# Shaping a nanobody against a TonB-like protein

The target is a TonB-like protein from the bacterium Gallaecimonas pentaromativorans. Its modelled binding site spans helices, strands and loops.

Target sequence: MKRILLPALLALAGCSEQPEPQACQGLAACAAQMQQRVVSHADWVCHPELAQYLVVVTVRLDRQGQALGLGVSHSSGNSMVDNQSLEAVQQSLPLYEVSSLSDADFAEASEINFTFAGLDR

Starting binder, a 125-residue nanobody: QVQLVESGGGLVQTGGSLRLSCAASGRTFSKYAMGWFRQAPGKEREFVSSIMPVGDNTFYANSVKGRFTISRDNAKNTVYLQMNSLKAEDTAVYYCAAARGVVFVSGGFVVYDYWGQGTQVTVSS

The predicted pose of the binder on its target:
């Protein structure tokens, strides 16, 4: 009986268990790798007292994974949480995973919402 | 850990409608992007629809736009897929999924953490 599907394991970042890195072979795998790297920089998601917060950071990328635009698109209402989430994306730049994508896949990945949500413990 | 349970599948004629439900366990449902996928026999699982945890952002595969509508009820920890104008090609096992991951704005792509067991939808002529 599988309690967690294999793709779902890749989204557990920033707390006690590190997801295994995966080879970046196409849109889905590259998205998972970017998520893992970005969320690993967001320490606040592991703090139980911050579990109520949700932040969305939007980044627009060039073909090399550098930010053409970056900002908090949905504020948590807590400036420290928002700023840490923004910095997590900044520390992950360049998001080099997009440079290996086809033109069609890059068109989909050229603007990304990163969702940071506090973990329940 | 989130558990997801789909319901509402069944047999329906071409042109008919079904409404799928996915009940989620846990108090943090409102934090997750929710999605529907489907897998026909001998085919890979494909994206159907997704809905963000905030705002009213919804995304659809081109093959279902205008026919399917995703919605969520955070008070009931449930996501829905209203399927209208069903076609034989919609026959598949439909899976509910939940994620806190990446969403590509133009494509609606989401990296999903949790998956349900699936519910069968069969569309007959």
């Amino acid at each position: 009986m599988k309690r967690i599907l294999l793709p779902a394991l890749l989204a557990l970042a920033g707390c006690s268990e590190q997801p295994e890195p995966q080879a970046c072979q196409g849109l889905a795998a590259c998205a998972a790798q970017m998520q893992q790297r970005v969320v690993s920089h967001a320490d606040w998601v592991c703090h139980p007292e911050l579990a109520q917060y949700l932040v969305v950071v939007t980044v627009r990328l060039d073909r090399q994974g550098q930010a053409l635009g970056l900002g908090v698109s949905h504020s948590s209402g807590n400036s420290m949480v928002d700023n840490q989430s923004l910095e997590a994306v900044q520390q992950s730049l360049p998001l080099y995973e997009v440079s290996s994508l086809s033109d069609a896949d890059f068109a989909e990945a050229s603007e990304i919402n990163f969702t940071f949500a506090g973990l329940d413990r | 850990q989130v558990q997801l349970v789909e319901s509402g599948g069944g047999l329906v004629q071409t042109g008919g409608s079904l409404r799928l439900s996915c009940a989620a366990s846990g108090r943090t449902f409102s934090k997750y992007a929710m999605g529907w996928f489907r897998q026909a026999p001998g085919k890979e699982r494909e994206f159907v629809s997704s809905i963000m945890p905030v705002g009213d952002n919804t995304f659809y595969a081109n093959s279902v736009k205008g026919r399917f509508t995703i919605s969520r009820d955070n008070a009931k920890n449930t996501v829905y897929l209203q399927m209208n104008s069903l076609k034989a090609e919609d026959t598949a096992v439909y899976y509910c999924a939940a994620a806190r991951g990446v969403v590509f704005v133009s494509g609606g792509f989401v990296v999903y953490d949790y998956w349900g067991q699936g519910t069968q939808v069969t569309v007959s002529s």

The site includes target L27, A31, Q35 and E108 in helices, L54, H74 and E111 through T115 in strands, and G118 and D120 in a loop. Numbering runs sequentially along each chain, without an antibody scheme.

Nothing here is measured: all structures and binding effects are computational predictions.

Every mutation is in the binder, and each mutant is compared with the parent, the best design so far. The starting binder has no reliable placement on the target, so its contacts are unknown.

## CDR3 and the neighboring loops

Suppose V103→R + F104→N + G107→I were present, all in CDR3. Would this binder become a poorer one?

Prediction: Yes, a poorer one. Two hydrophobic side chains turn polar and a flexible glycine goes, but with no dependable pose the cause stays open.

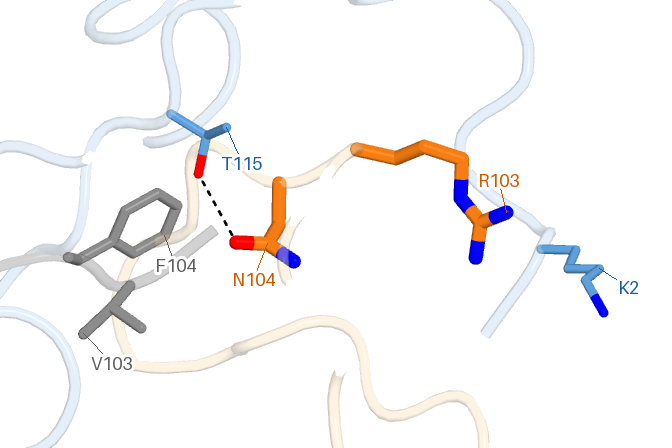
V103→R and F104→N near target K2 and T115, with the old binder laid onto the new pose; old side chains are gray, new ones orange and target residues blue. Dashes in these pictures mark polar contacts in a single prediction; some don't hold up in repeat predictions, and the text doesn't count them.

Is the binder worse after F104→Y alone, which adds a hydroxyl to this CDR3 ring?

Prediction: Yes, it binds worse. The placement remains uncertain, but the position may prefer a wholly nonpolar ring.

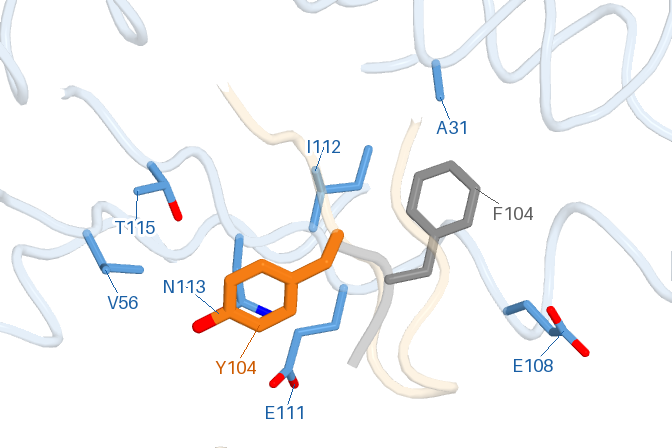
F104→Y with target A31, E108, I112 and N113.

Is the V54→S + G107→Y + D113→P mutant, which alters CDR2 and CDR3, worse at binding than the parent?

Prediction: Yes, worse. Losing glycine and gaining proline could restrict CDR3, though no settled pose supports that idea.

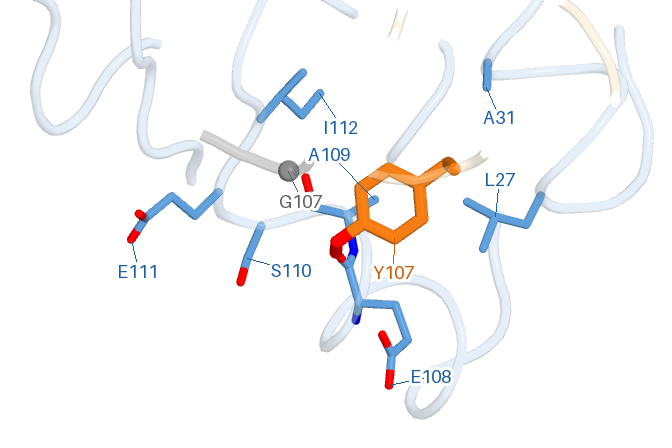
G107→Y near target L27, A31 and E108, with the old binder laid onto the new pose.

Is K31→V in CDR1 + R100→F + F104→L in CDR3 likely to strengthen binding?

Prediction: No, it probably weakens it. Trading two positive charges for hydrophobic groups, along with a smaller side chain at 104, yields no clear placement.

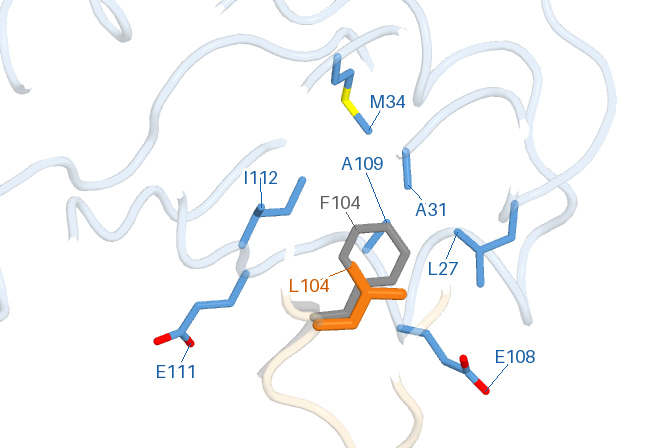
F104→L with target L27, A31, M34 and I112.

Suppose CDR3 carried S106→F + G107→N + Y112→L. Would binding suffer?

Prediction: No, it is about as good as before. Neither design has a trustworthy pose, so the tie says little about these positions.

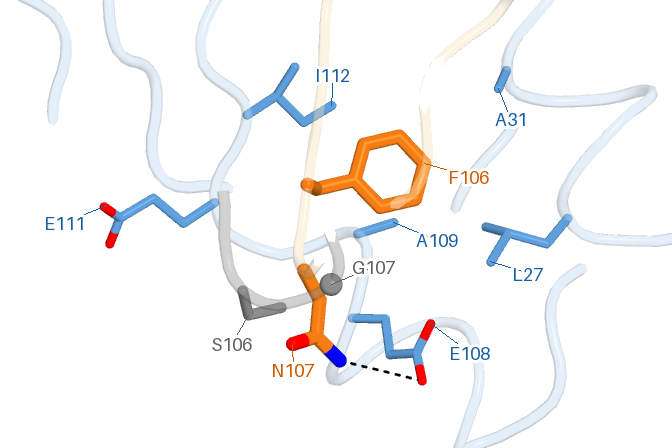
S106→F and G107→N near target E108, A109 and E111, with the old binder laid onto the new pose.

Does the binder do worse than the parent after V102→L + S106→R + Y114→V, again in CDR3?

Prediction: No, it binds about the same. Its placement is still unresolved, and the parent stays.

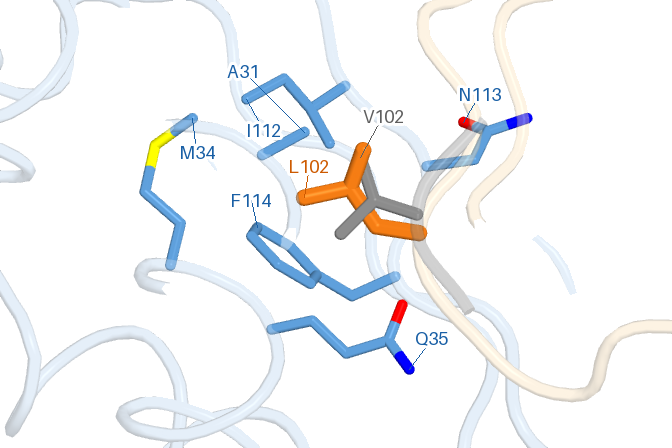
V102→L with target A31, M34, Q35, I112 and F114.

## CDR2 and CDR1, with the ends of CDR3

Is the M52→R mutant, with a new charge in CDR2, worse at binding?

Prediction: Yes, worse. Arginine may be harder to bury than methionine, but there are no reliable contacts to check.

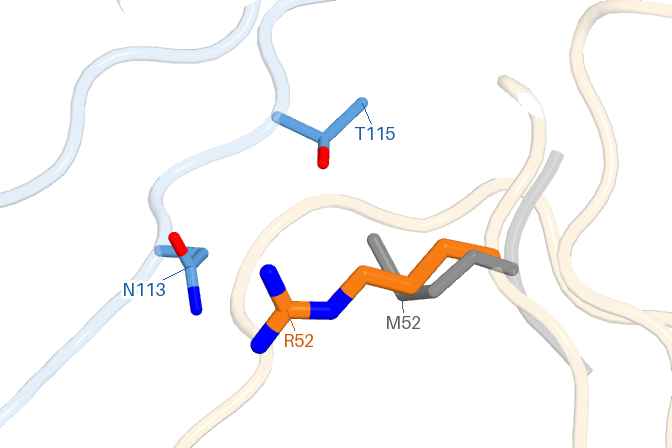
M52→R with target N113 and T115.

Is V54→T in CDR2 + R100→Y + G101→T in CDR3 likely to strengthen binding?

Prediction: No, it probably weakens it. The pose remains unclear, and the three effects cannot be separated.

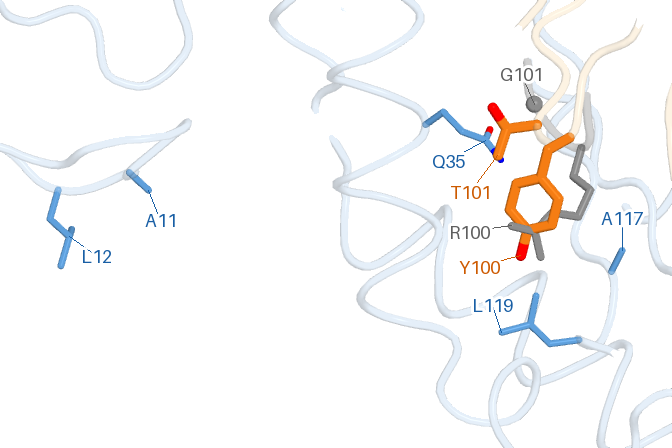
R100→Y and G101→T with target Q35, A117 and L119.

Suppose each of the three loops had a mutation, T28→K + P53→I + V111→F. Would the binder be poorer?

Prediction: Yes, poorer. Removing proline might loosen CDR2, but that is a guess about a mutant that cannot be placed.

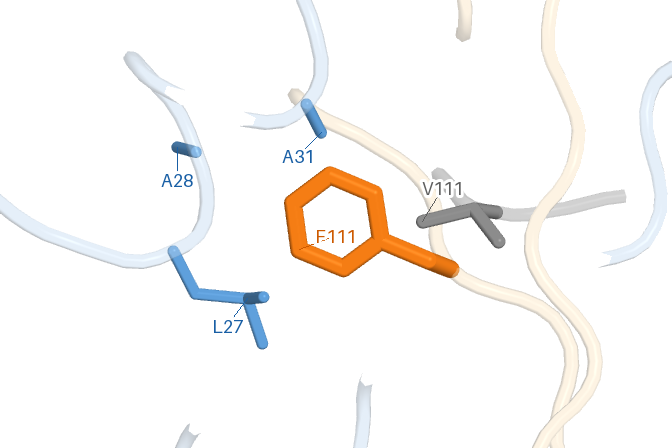
V111→F near target L27, A28 and A31, with the old binder laid onto the new pose.

Is binding worse after P53→R + G55→V in CDR2 + Y112→G in CDR3?

Prediction: Yes, it binds worse. Moving glycines and removing proline can reshape loops, although no firm pose shows whether that happens here.

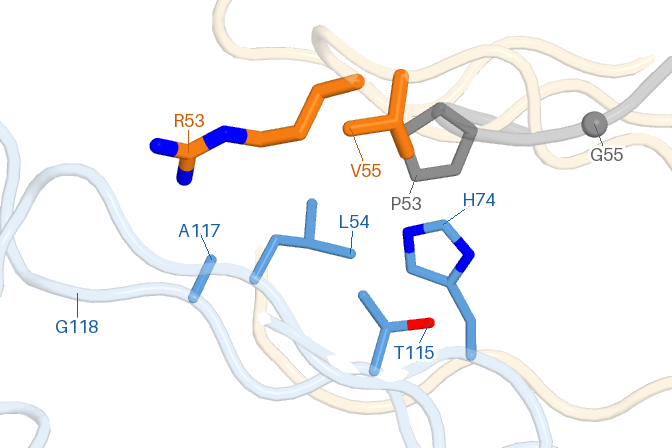
P53→R and G55→V with target L54, H74, T115 and A117.

Is the R27→Y mutant, with an aromatic ring replacing a charge in CDR1, worse at binding?

Prediction: No, it's better, and it becomes the parent. The complex now has a credible pose, yet binder Y27 makes no lasting contact with the target. Contacts do not explain the gain, which may come indirectly through the shape or charge of CDR1.

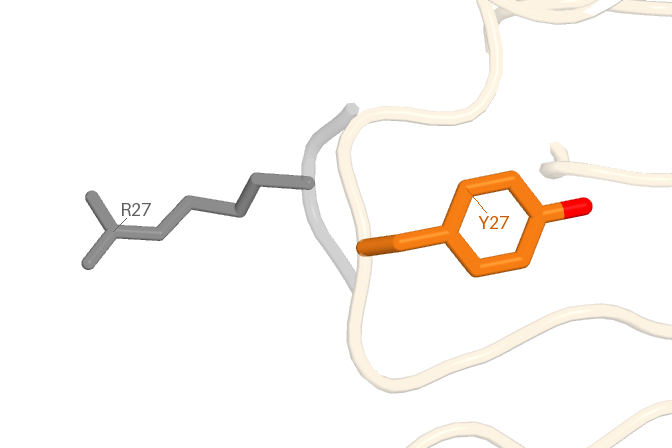
R27→Y, with the old binder laid onto the new pose and no target residue near enough to draw.

## The target's strands and the loop around D120

Is F59→N + V105→I + S106→M likely to strengthen binding? In the parent, CDR2's F59 grazes target N113. In CDR3, V105 rests against target E111 and pairs with it backbone to backbone, while S106 hydrogen-bonds to the backbone of target A107 and E108.

Prediction: No, it probably weakens it. The pose becomes uncertain again. Methionine cannot replace serine's hydroxyl bonds, which may contribute, though either other mutation could also be responsible.

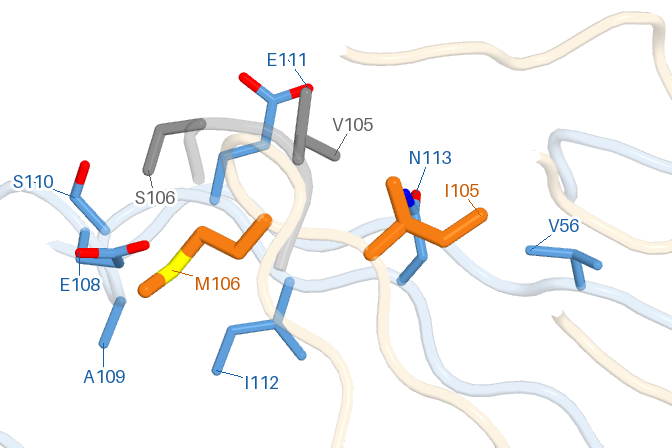
V105→I and S106→M near target E108, E111 and N113, with the mutant laid onto the parent's pose.

Suppose K31→F + M52→S + G108→R were present. Binder K31 forms a salt bridge with target D120, bonds to the backbone of target A51 and G118, and lies against target A117. Binder M52 contacts target V56 and N113, and binder G108 skims target E108. Would the binder be poorer?

Prediction: No, about as good as before, so the parent stays. Binder F31 lies against target Q52, Y53, L54 and A117, binder R108 forms a salt bridge with target E108, and binder V111 reaches target A31. However, binder S52 has no stable contact, and binder P53 and V54 leave target L54. Gains and losses plausibly cancel.

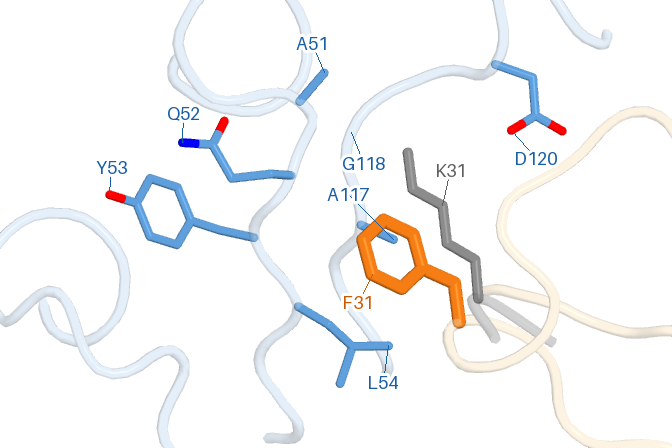
K31→F with target Q52, Y53, L54, A117 and D120.

Is the binder worse after K31→R + G101→H + F104→E? Binder K31 has the contacts just described, and binder G101 lightly brushes target Q35, N113 and T115. Binder F104 nestles among target L27, A31, E108, A109 and I112.

Prediction: Yes, it binds worse, and the placement is no longer reliable. Glutamate would bring a negative charge into a mostly hydrophobic patch beside target E108, and histidine may crowd the space glycine occupies. Neither explanation is tested alone.

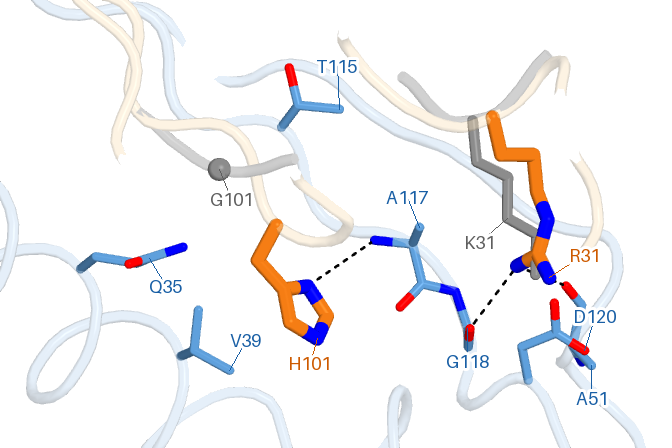
K31→R and G101→H with target Q35, T115, A117 and D120.

## CDR3 between helix and strand

Is the V102→L + V103→Y + V105→S mutant worse at binding? Binder V102 contacts target Q35 and F114, and its backbone bonds to Q35. Binder V103 and V105 pair through their backbones with target N113 and E111, respectively, and V105 also leans on E111.

Prediction: No, it's far better, and it becomes the parent. Binder L102 keeps the valine's contacts and extends to target A31, M34 and I112. Binder Y103 keeps its pairing and adds packing and further hydrogen bonding with target N113. Binder S105 keeps its pairing while adding hydrogen bonds to target E111 and N113.

Elsewhere, binder V111 gains target A28, while binder M52, R100 and F104 lose contacts with target V56, Q35 and A31, respectively. Leucine probably fills the hydrophobic space between helix and strand more fully, and tyrosine and serine may suit the strand's polar face. The credit belongs to the set; V102→L also appears in an earlier, neutral mutant.

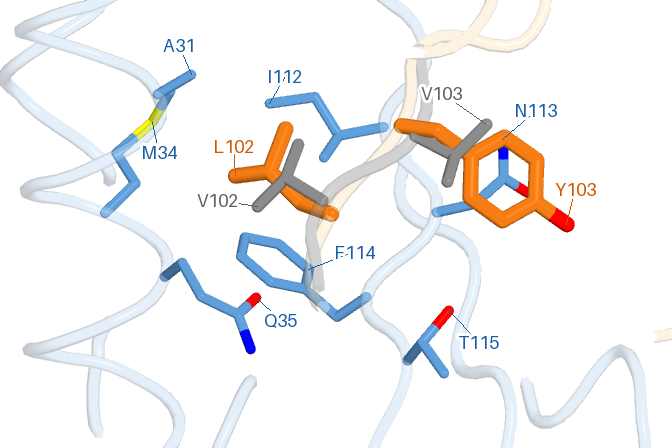
V102→L and V103→Y with target A31, M34, Q35, I112, N113 and F114.

Is V54→Q + R100→L + F104→Y likely to strengthen binding? Binder V54 sits against target L54, V56 and H74, and binder R100 forms a salt bridge with target D120. Binder F104 contacts target L27, E108, A109 and I112.

Prediction: No, it probably weakens it greatly. Binder Q54 retains only target H74, and binder L100 merely grazes target T115 and A117. Binder Y104 keeps the ring's contacts, adds target A31 and bonds to the backbone of target L27 and A31. The lost salt bridge and CDR2 packing may outweigh those additions. Since F104→Y is also unfavorable alone in the starting binder, the new bonds may not repay the cost of burying a hydroxyl.

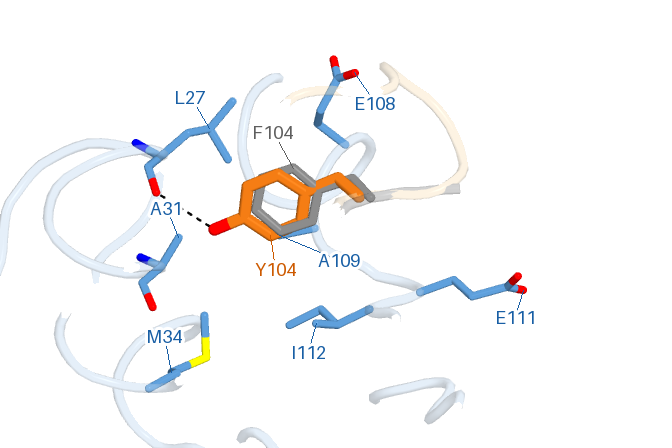
F104→Y with target L27, A31, E108, A109 and I112.

## The rim around target L54 and A117

Suppose K31→L + R100→Y + L102→M were present. Binder K31 bonds to the backbone of target A51 and G118 and touches target A117, while binder R100 pairs with target D120. Binder L102 lies among target A31, M34, Q35, I112 and F114. Would the binder be poorer?

Prediction: Yes, a poorer one. Binder L31 gives up the hydrogen bonds and rests on target L54 and A117. Binder Y100 contacts target A117 and bonds to its backbone, but the salt bridge is gone. Binder M102 keeps leucine's contacts except target M34. Removing both positive charges near target D120 may be costly, as may the reduced packing at 102.

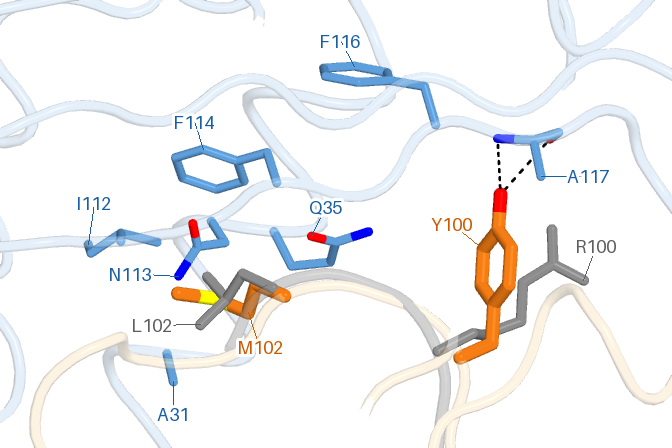
R100→Y and L102→M with target A31, Q35, I112, F114 and A117.

Is the binder worse after K31→L + V54→A + G108→R? Binder K31 again starts beside target A51, A117 and G118, and binder V54 against target L54, V56 and H74. Binder G108 has no persistent contact.

Prediction: No, it binds better, and it becomes the parent. The new side chains make only faint contact: binder L31 with target A51, Q52, L54, A117 and G118, binder A54 with target H74, and binder R108 with target E108. Elsewhere, binder D56 gains a hydrogen bond to target H74, binder S106 gains one to target E108, and binder Y103 reaches target V56. Binder S105 loses its contacts with target E111.

The smaller alanine may let the loops resettle, but no single mutation can be credited. K31→L occurs in both a worse and a better mutant, so its own effect remains unclear.

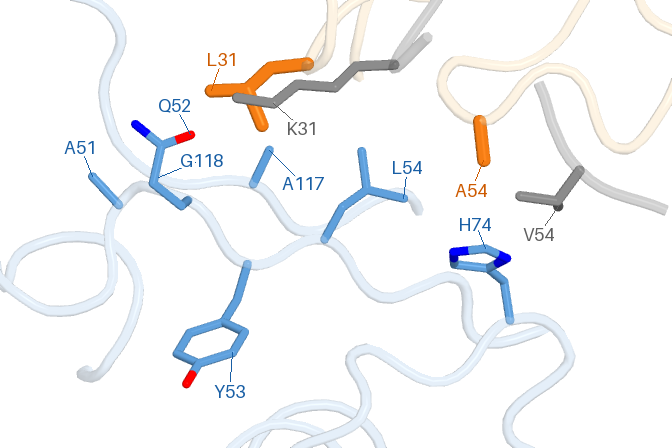
K31→L and V54→A with target A51, L54, H74, A117 and G118.

## The whole interface

The best design carries R27→Y + K31→L + V54→A + V102→L + V103→Y + V105→S + G108→R. It is predicted to bind far better than the starting binder, with a confidently modelled interface.

Final sequence: QVQLVESGGGLVQTGGSLRLSCAASGYTFSLYAMGWFRQAPGKEREFVSSIMPAGDNTFYANSVKGRFTISRDNAKNTVYLQMNSLKAEDTAVYYCAAARGLYFSSGRFVVYDYWGQGTQVTVSS

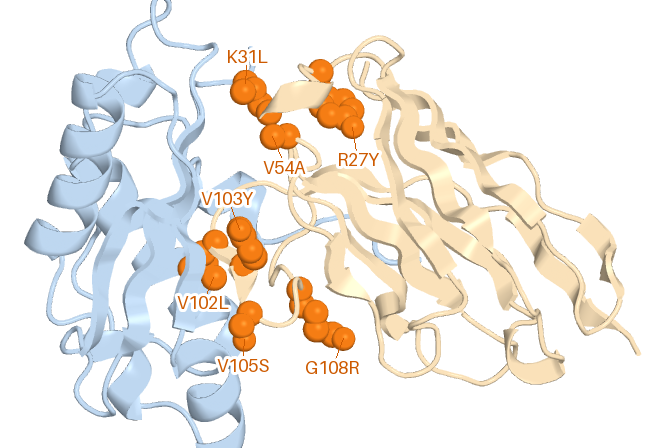
The final complex, with the target pale blue, the binder pale orange and side chains that differ from the start as orange spheres.

The predictions favor a CDR3 that follows the target's strand while presenting hydrophobic side chains toward its helices. Binder L102 supplies an aliphatic group against target A31, Q35, I112 and F114. Binder F104 supplies a nonpolar ring among target L27, E108, A109 and I112, and binder V110 covers target A28 and A31. Along the strand, the backbone of binder G101 bonds to target T115, while binder Y103 pairs with target N113 and lays its ring against N113 and V56.

At the edges, the models favor hydrogen-bonding side chains. Binder T28 and Y32 meet target D120, binder D56 meets target H74, and binder S106 meets target E108. Binder R100 now bonds to the backbone of target A117 and G118. In CDR2, binder P53 rests on target L54, beside a small alanine at binder position 54. Tyrosine is favored over arginine at binder position 27, despite making no lasting contact.

The predictions argue against arginine at binder position 52 and against replacing binder F104, R100 or P53. Every mutant that replaces one of those three is predicted to bind worse, although only F104→Y is tested alone, so the evidence for keeping R100 and P53 is less direct.